# A nanobody against a PadR family regulator, substitution by substitution

Our target is a PadR family transcriptional regulator from the TACK group: MEESKALKRLKDKLTKENLWLYVIKELSERPMYAYQVKVSLREKYGINVATVTVYTVLYKMEREGLIVKVRSGDDKLYTPTERGLEQFKLGLDFIREVSEKLRGVS

Our starting binder is a nanobody of 118 residues: EVQLVESGGGLVQPGGSLTLSCAASGFTFRKYAMAWYRQAPGKKRELVAAITVTGGTFYMDSVKGRFTISRDNAKNSVYLQMNSLRAEDTAVYYCARFGASPDEKESWGQGTLVTVSS

Computed backbone of the complex, before any changes:
């Protein structure tokens, strides 16, 4: 079955272009190194991205105050902040609201 | 002022158990990830266990299945239950609070000594 270009674009926008949602979800379950974040995105969500993309996303999320670093020897674990968890909830609420409006349930 | 006060350390035989406690004050405890570190003589300080703001946990490999980190936000406290203790667990154990933003530095307690010896 062939999906349309429009549907494929929607899927990419909700996954690869909004990785922060998946990153917050995974880090809320346990602190992780950047490599473990990359592995989790692939294994749990089928999202394959370059290592540099994961580092770029983590950097941007940290700058926005959504996650923080935890020192572990010479490496860093990441964990979400309260703000990161709040923004994640609001993001999921927004997605639900859009879906409900498009179905005509609201 | 941020204060982290560890307690519960002591002398215990191999195979024994201890519970470490860390009482926190001077900040909104529930908003911060917390951890236990340890430092044995002549070694670098190492992360033992961490707990997120939502209660998710991390453990170093050598303590998985033996140690349990937990938090009680109502009591502003974090705990480390240590079971099946071994001689290599001998160290000063430190409670740590991570920053909640890139500009906020982590804070440390004074440490509590755990000695595992027969």
């Amino acid at each position: 079955m062939e999906e349309s270009k429009a549907l494929k674009r929607l899927k990419d926008k909700l996954t690869k272009e909004n990785l922060w949602l998946y990153v917050i979800k995974e880090l809320s379950e346990r602190p992780m190194y950047a490599y473990q974040v990359k592995v989790s995105l692939r294994e749990k969500y089928g999202i394959n991205v370059a290592t540099v993309t994961v580092y770029t996303v983590l950097y941007k999320m940290e700058r926005e105050g959504l996650i923080v670093k935890v020192r572990s020897g010479d490496d860093k674990l990441y964990t979400p902040t309260e703000r990161g968890l709040e923004q994640f909830k609001l993001g999921l609420d927004f997605i639900r609201e859009v879906s409900e409006k498009l179905r005509g349930v609201s | 002022e941020v204060q982290l006060v560890e307690s519960g350390g002591g002398l215990v035989q191999p195979g024994g158990s201890l519970t470490l406690s860390c009482a926190a004050s001077g900040f909104t405890f529930r908003k911060y990830a917390m951890a236990w570190y340890r430092q044995a003589p002549g070694k670098k300080r190492e992360l033992v266990a961490a707990i997120t703001v939502t209660g998710g946990t991390f453990y170093m490999d050598s303590v998985k299945g033996r140690f349990t980190i937990s938090r009680d936000n109502a009591k502003n406290s974090v705990y480390l239950q240590m079971n099946s203790l071994r001689a290599e667990d001998t160290a000063v154990y430190y409670c740590a609070r991570f920053g909640a933003s890139p500009d906020e530095k982590e804070s440390w307690g004074q440490g509590t000594l755990v000695t595992v010896s027969s």

Numbering is sequential along each chain, with no antibody scheme applied. Every structure and every effect on binding here is computed, and none is measured.

Let's look at the site. The binder's CDR2 loop lies against target Ser28, Pro31, Leu77 and Leu85, while CDR1 reaches target Glu82. CDR3 and the framework meet a target strand carrying Val70, Arg71 and Ser72, and CDR3 also extends to Glu62 on a target helix. We build each candidate on the best design so far and judge it against that design.

## CDR3 and the CDR1 edge

We begin in CDR3. For the Pro102→Lys variant, predicted affinity stays about level with the start. The proline rests against target Glu62, whereas the lysine lies against target Arg63, bringing like charges together. Elsewhere, binder Glu106 loses its salt bridge to target Arg71, while binder Leu47 and Thr52 gain packing. These changes may offset one another, and we keep the proline.

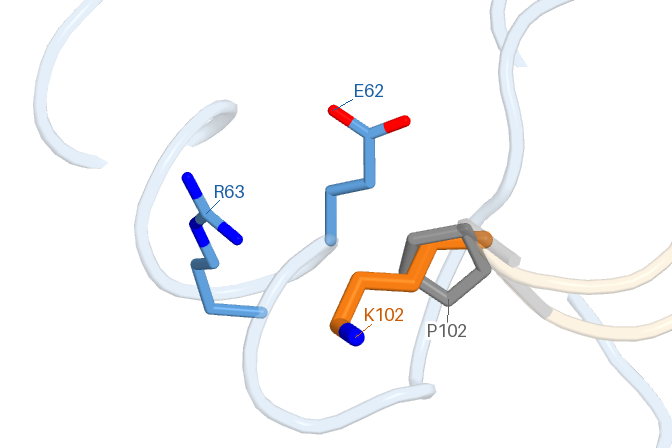
Pro102→Lys beside target Glu62 and Arg63, with the old side chain in gray, the new one in orange and target residues in blue. Here and below, any dashes link polar atoms that lie close in one sampled model; the text counts only contacts that most of the models share.

Next, Phe98→Tyr with Gly99→Ile gives a weaker predicted hit than the best design so far. Beforehand, Phe98 sits on target Val70 and Gly99 grazes target Val68. Afterward, the binder cannot be placed reliably, so we have no new contacts to read and cannot divide the blame.

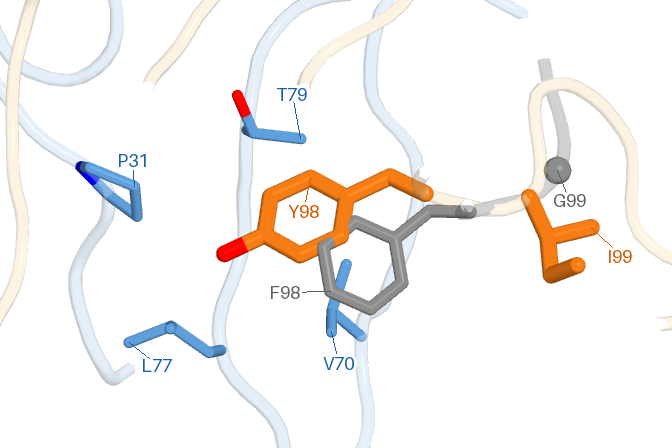
The Phe98→Tyr and Gly99→Ile candidate, with target Pro31, Val70, Leu77 and Thr79.

Under Lys31→Asn, in CDR1, the computed affinity hardly moves. The lysine forms a salt bridge with target Glu82, and the neutral asparagine gives that up while still leaning on the glutamate. The charge pair apparently adds little, as is common where water competes for both partners.

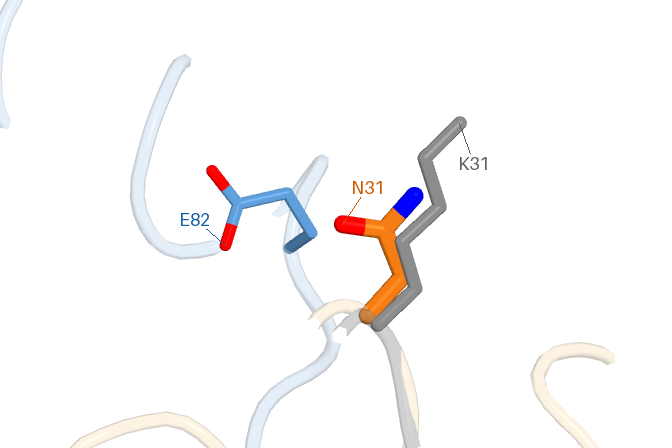
Lys31→Asn next to target Glu82.

Now take Gly99→Met alone, which on this prediction would make binding weaker. The glycine only brushes target Val68, and with methionine there is no dependable pose. Perhaps a side chain has no room here, or the loop needs a backbone shape that glycine adopts easily.

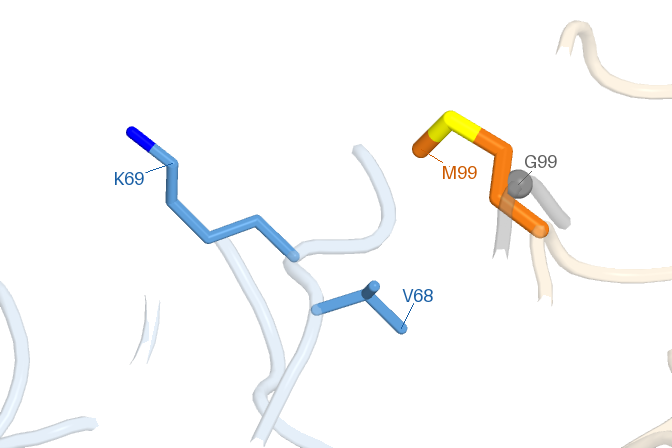
Gly99→Met near target Val68 and Lys69.

The candidate combining binder substitutions Arg30→Ser and Pro102→Met is predicted to be about as effective a binder as the start. The arginine skims target Glu82 and the proline meets target Glu62, but neither replacement holds a lasting contact. Binder Phe98 gains target Val68 and Thr79, while binder Thr54 loses target Leu85 and the salt bridge to target Arg71 goes. Neither original side chain looks essential.

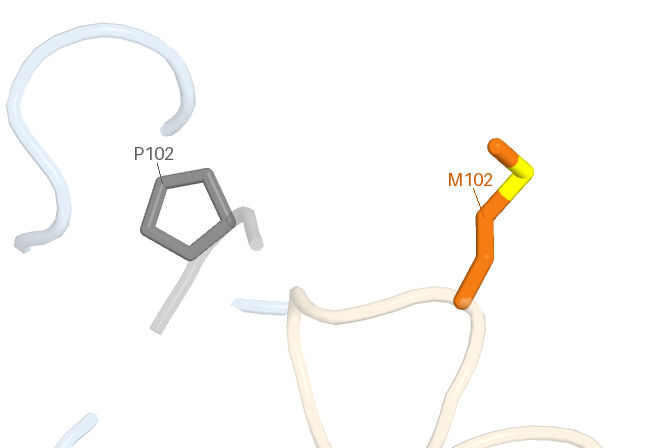
Pro102→Met, with the old binder laid onto the new pose and no target residue near enough to draw.

With Lys31→Thr and Phe98→Asn, the binder likely ranks alongside the best design so far. Thr31 stays against target Glu82 without the salt bridge. Asn98 keeps contact with target Val70 and adds a hydrogen bond to the backbone of target Lys69. This suggests that position 98 can manage without an aromatic ring, although we carry neither substitution forward.

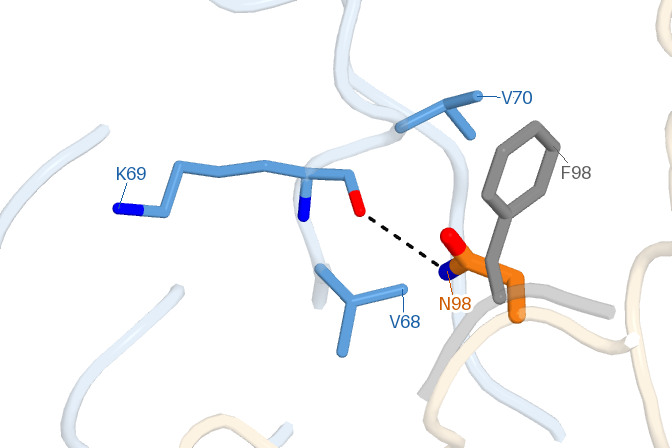
Phe98→Asn beside target Val68, Lys69 and Val70.

## Around target Ser28, Val68 and Glu82

For the Gly56→Ser variant, in CDR2, predicted affinity falls. The glycine lies lightly along the target from Ser28 to Pro31, and the serine version has no trustworthy placement. Since even a small side chain is costly, we might infer a tight space or a turn that depends on glycine.

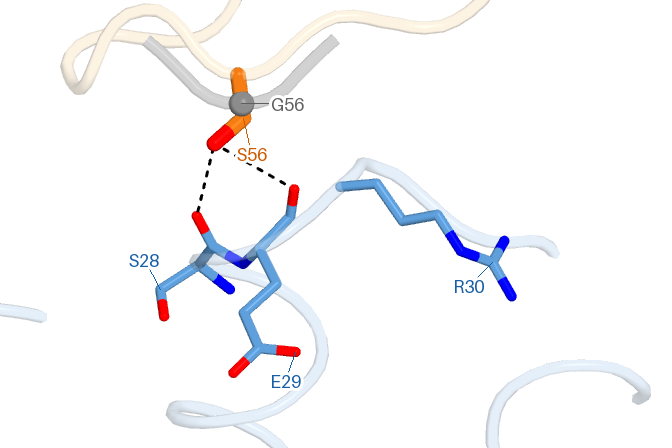
Gly56→Ser alongside target Ser28, Glu29 and Arg30.

Back in CDR1, Lys31→Tyr gives a modelled hit comparable to the best design so far, which is still the start. The ring rests on target Glu82, and the salt bridge disappears. Quite different side chains seem able to supply this contact.

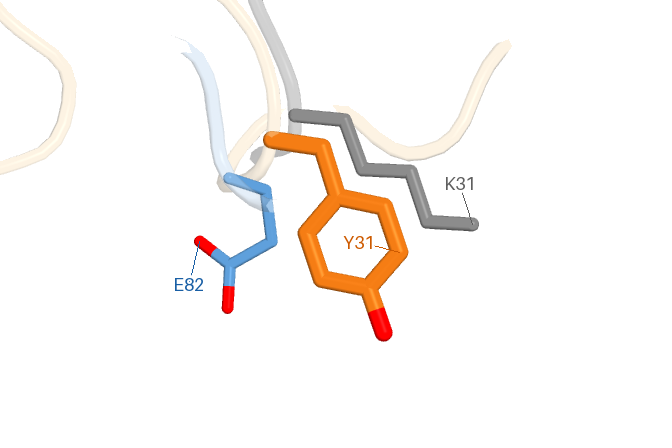
Lys31→Tyr at target Glu82.

Under Ser101→Val, in CDR3, the computed affinity moves upward. Both side chains make only glancing contact with target Val68, and binder Val53 actually loses its packing on target Leu85, so the contacts don't explain the gain. We carry Val101 forward.

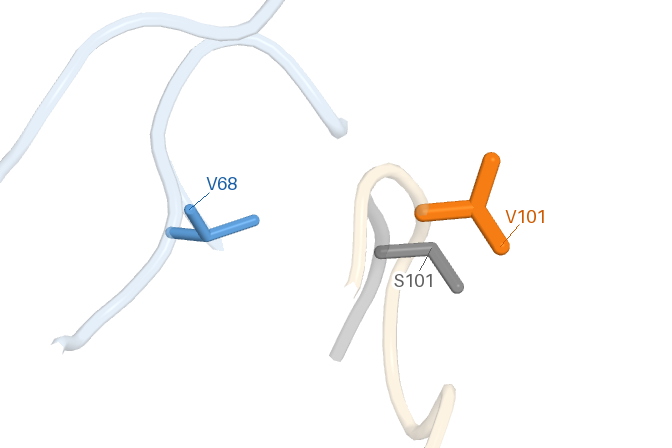
Ser101→Val near target Val68.

On that background, Val53→Ile in CDR2 is predicted to make binding stronger. The valine scarcely reaches target Pro80 and Leu85, while isoleucine settles against target Thr81, Glu82 and Leu85. Its extra carbon plausibly closes a gap while preserving the branched, hydrophobic shape. Ile53 joins the best design so far.

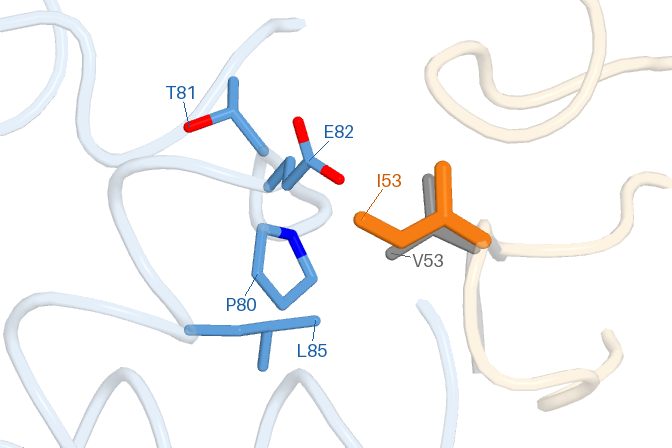
Val53→Ile among target Pro80, Thr81, Glu82 and Leu85.

## The CDR3 tip and the CDR2 face

The variant with Pro102→Met and Asp103→Phe is expected to be a weaker binder. In the best design so far, Pro102 lies against target Arg63 and Gly65, and Asp103 forms a salt bridge with that arginine. Afterward, Met102 just grazes target Arg71 and Phe103 finds no stable partner, although binder Phe98 gains some packing. Trading a charge pair for an unpartnered ring could be the cost, but the substitution at 103 is never tested alone.

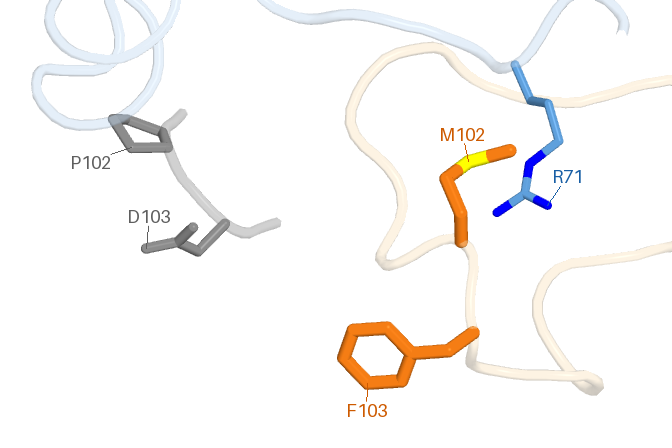
Pro102→Met and Asp103→Phe with target Arg71, the old binder laid onto the new pose.

With Ile53→Tyr and Phe58→Tyr, the binder likely ranks far below the best design so far. Ile53 normally fits against target Thr81, Glu82 and Leu85, and Phe58 against target Pro31, Tyr33 and Leu77. The double tyrosine yields no reliable pose. Added bulk and polarity might disturb either patch, and this candidate cannot tell us which.

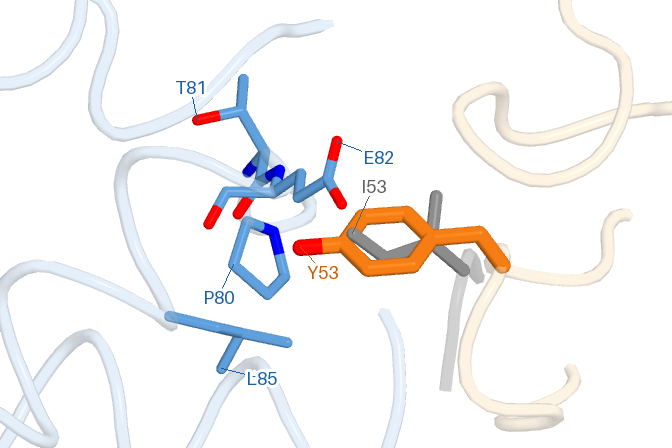
Ile53→Tyr, from the paired substitutions, with target Pro80, Thr81, Glu82 and Leu85.

For the Pro102→Gln variant, predicted affinity stays roughly level. The glutamine leaves target Arg63 and Gly65 to lie on target Val70 and hydrogen bond to the backbone of target Arg71. Binder Phe98 also gains packing. A new hydrogen bond need not be a net gain, since it replaces bonds to water, and we stay with proline.

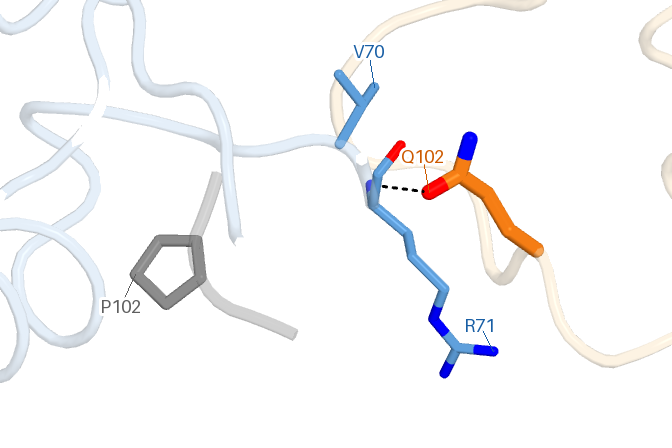
Pro102→Gln beside target Val70 and Arg71, with the old binder overlaid on the new pose.

Then Thr54→Pro, together with the reversion Val101→Ser, gives a stronger predicted hit. Thr54 hydrogen bonds to the backbone of target Ser28 and touches target Leu85. Proline cannot donate that bond, but it nestles against Ser28, and binder Thr52 now bonds to that backbone instead. Position 101 still only skims the target. Proline may steady CDR2 in a useful shape, though we cannot credit either substitution separately. Both go forward.

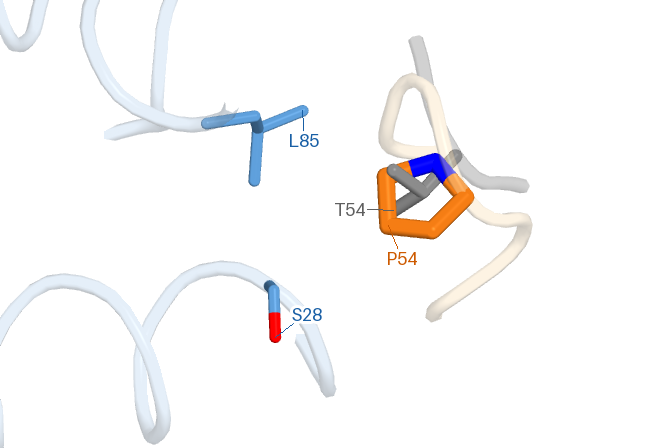
Thr54→Pro with target Ser28 and Leu85.

## The surface from target Val70 to Leu85

Under Phe98→Ile, in CDR3, the modelled affinity moves upward. Both side chains rest on target Val70, and now the binder's framework Leu47 reaches that valine too. The smaller, branched side chain may let these hydrophobic surfaces close together. We keep Ile98.

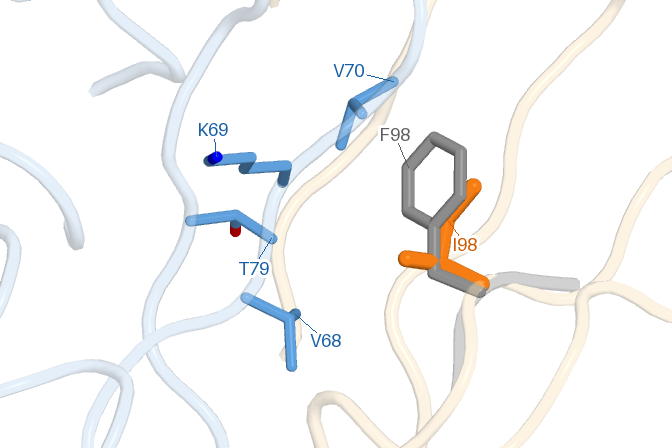
Phe98→Ile among target Val68, Lys69, Val70 and Thr79.

Pairing Ala33→Leu in CDR1 with Ala50→Tyr in CDR2 would, on this prediction, make binding much weaker. The alanines hardly reach target Thr79 and Pro31, respectively. Leu33 now presses on Thr79, and Tyr50 on target Pro31, Val70 and Thr79, while binder Lys44 gains a salt bridge to target Asp74. But notice that binder Thr52 loses its hydrogen bond to target Ser28 and its packing on target Arg30 and Pro31. The added bulk probably props CDR2 out of its seat.

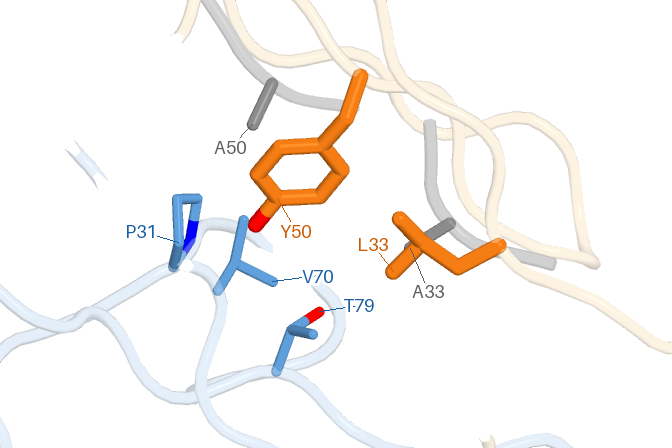
Ala50→Tyr and Ala33→Leu with target Pro31, Val70 and Thr79.

Revisited on the best design so far, Lys31→Asn gives about an equally effective binder by computation. Here the lysine touches target Glu82 without a salt bridge, and asparagine does the same. That fits the earlier tolerance at this position, and Lys31 stays.

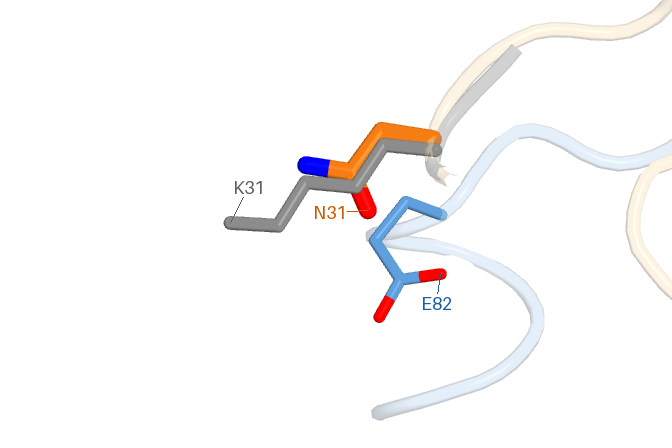
Lys31→Asn in the updated binder, beside target Glu82.

With Phe58→Met, the binder likely ranks alongside the best design so far. Methionine keeps the ring's contacts with target Pro31 and Leu77 and adds target Tyr33. A flexible hydrophobic chain seems able to stand in for the ring, but with no clear advantage we retain Phe58.

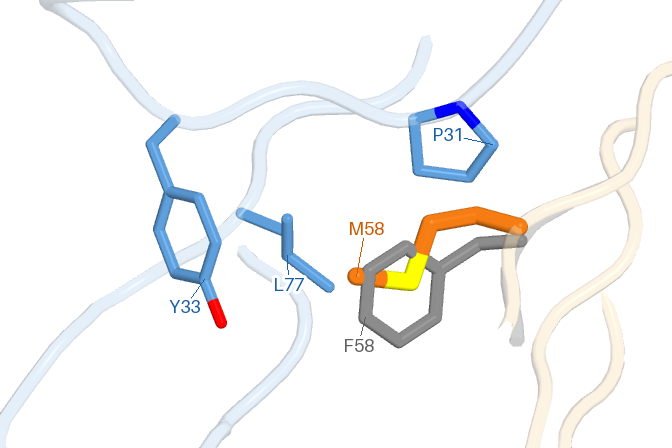
Phe58→Met against target Pro31, Tyr33 and Leu77.

For Ile53→Tyr on its own, predicted affinity falls sharply. Tyrosine still meets target Glu82 and Leu85 but loses target Thr81, and extra packing by binder Leu47 and Phe58 does not compensate. The ring is probably the wrong size and shape for a spot that suits isoleucine. This substitution could be enough to explain the earlier double tyrosine result, which leaves the effect of Phe58→Tyr unknown.

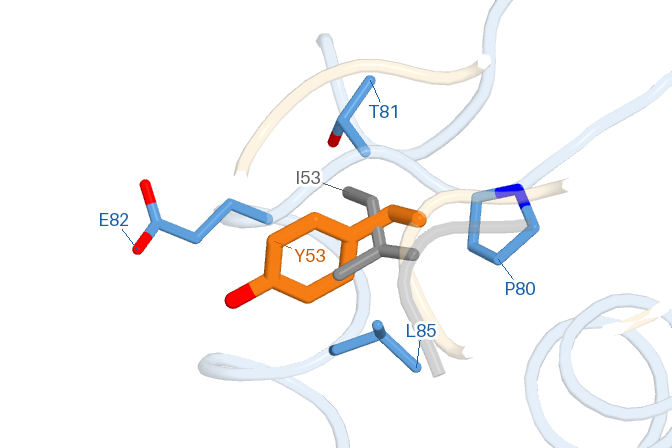
Ile53→Tyr alone, with target Pro80, Thr81, Glu82 and Leu85.

## The whole interface

The best design overall carries Val53→Ile, Thr54→Pro and Phe98→Ile, with position 101 back at serine. Its interface is modelled with confidence, and it is predicted to bind far better than the start.

Here is its sequence: EVQLVESGGGLVQPGGSLTLSCAASGFTFRKYAMAWYRQAPGKKRELVAAITIPGGTFYMDSVKGRFTISRDNAKNSVYLQMNSLRAEDTAVYYCARIGASPDEKESWGQGTLVTVSS

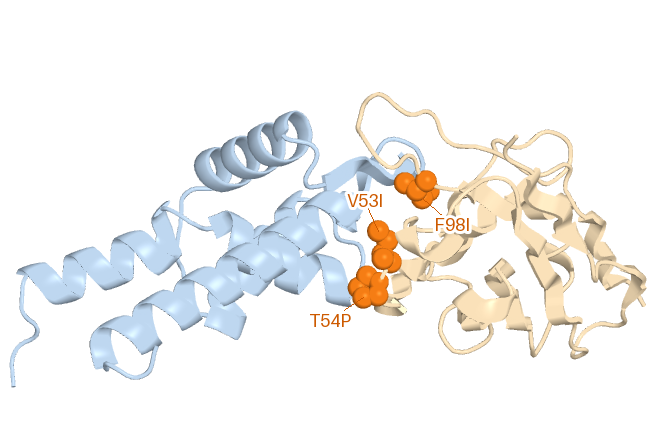
The whole final complex, with the target in pale blue, the binder in pale orange and side chains that differ from the start as orange spheres.

So what does this target want? The predictions favor compact hydrophobic side chains, with binder Ile53 against target Thr81, Glu82 and Leu85, and binder Ile98 joining Leu47 on target Val70. In CDR2, they favor Pro54, tested only together with Ser101, beside a Thr52 that hydrogen bonds to the backbone of target Ser28. Position 58 accepts phenylalanine or methionine over target Pro31 and Leu77. Binder Tyr37 and Glu106 hold target Arg71 by a backbone hydrogen bond and a salt bridge, though we never vary them.

Binder positions 31 and 102 appear tolerant, with little to gain from the replacements tried. The predictions favor keeping the glycines at 56 and 99 and, more tentatively, the aspartate at 103. They weigh most heavily against tyrosine at 53 and against enlarging Ala33 and Ala50 together, where new contacts appear to come at the expense of CDR2's fit.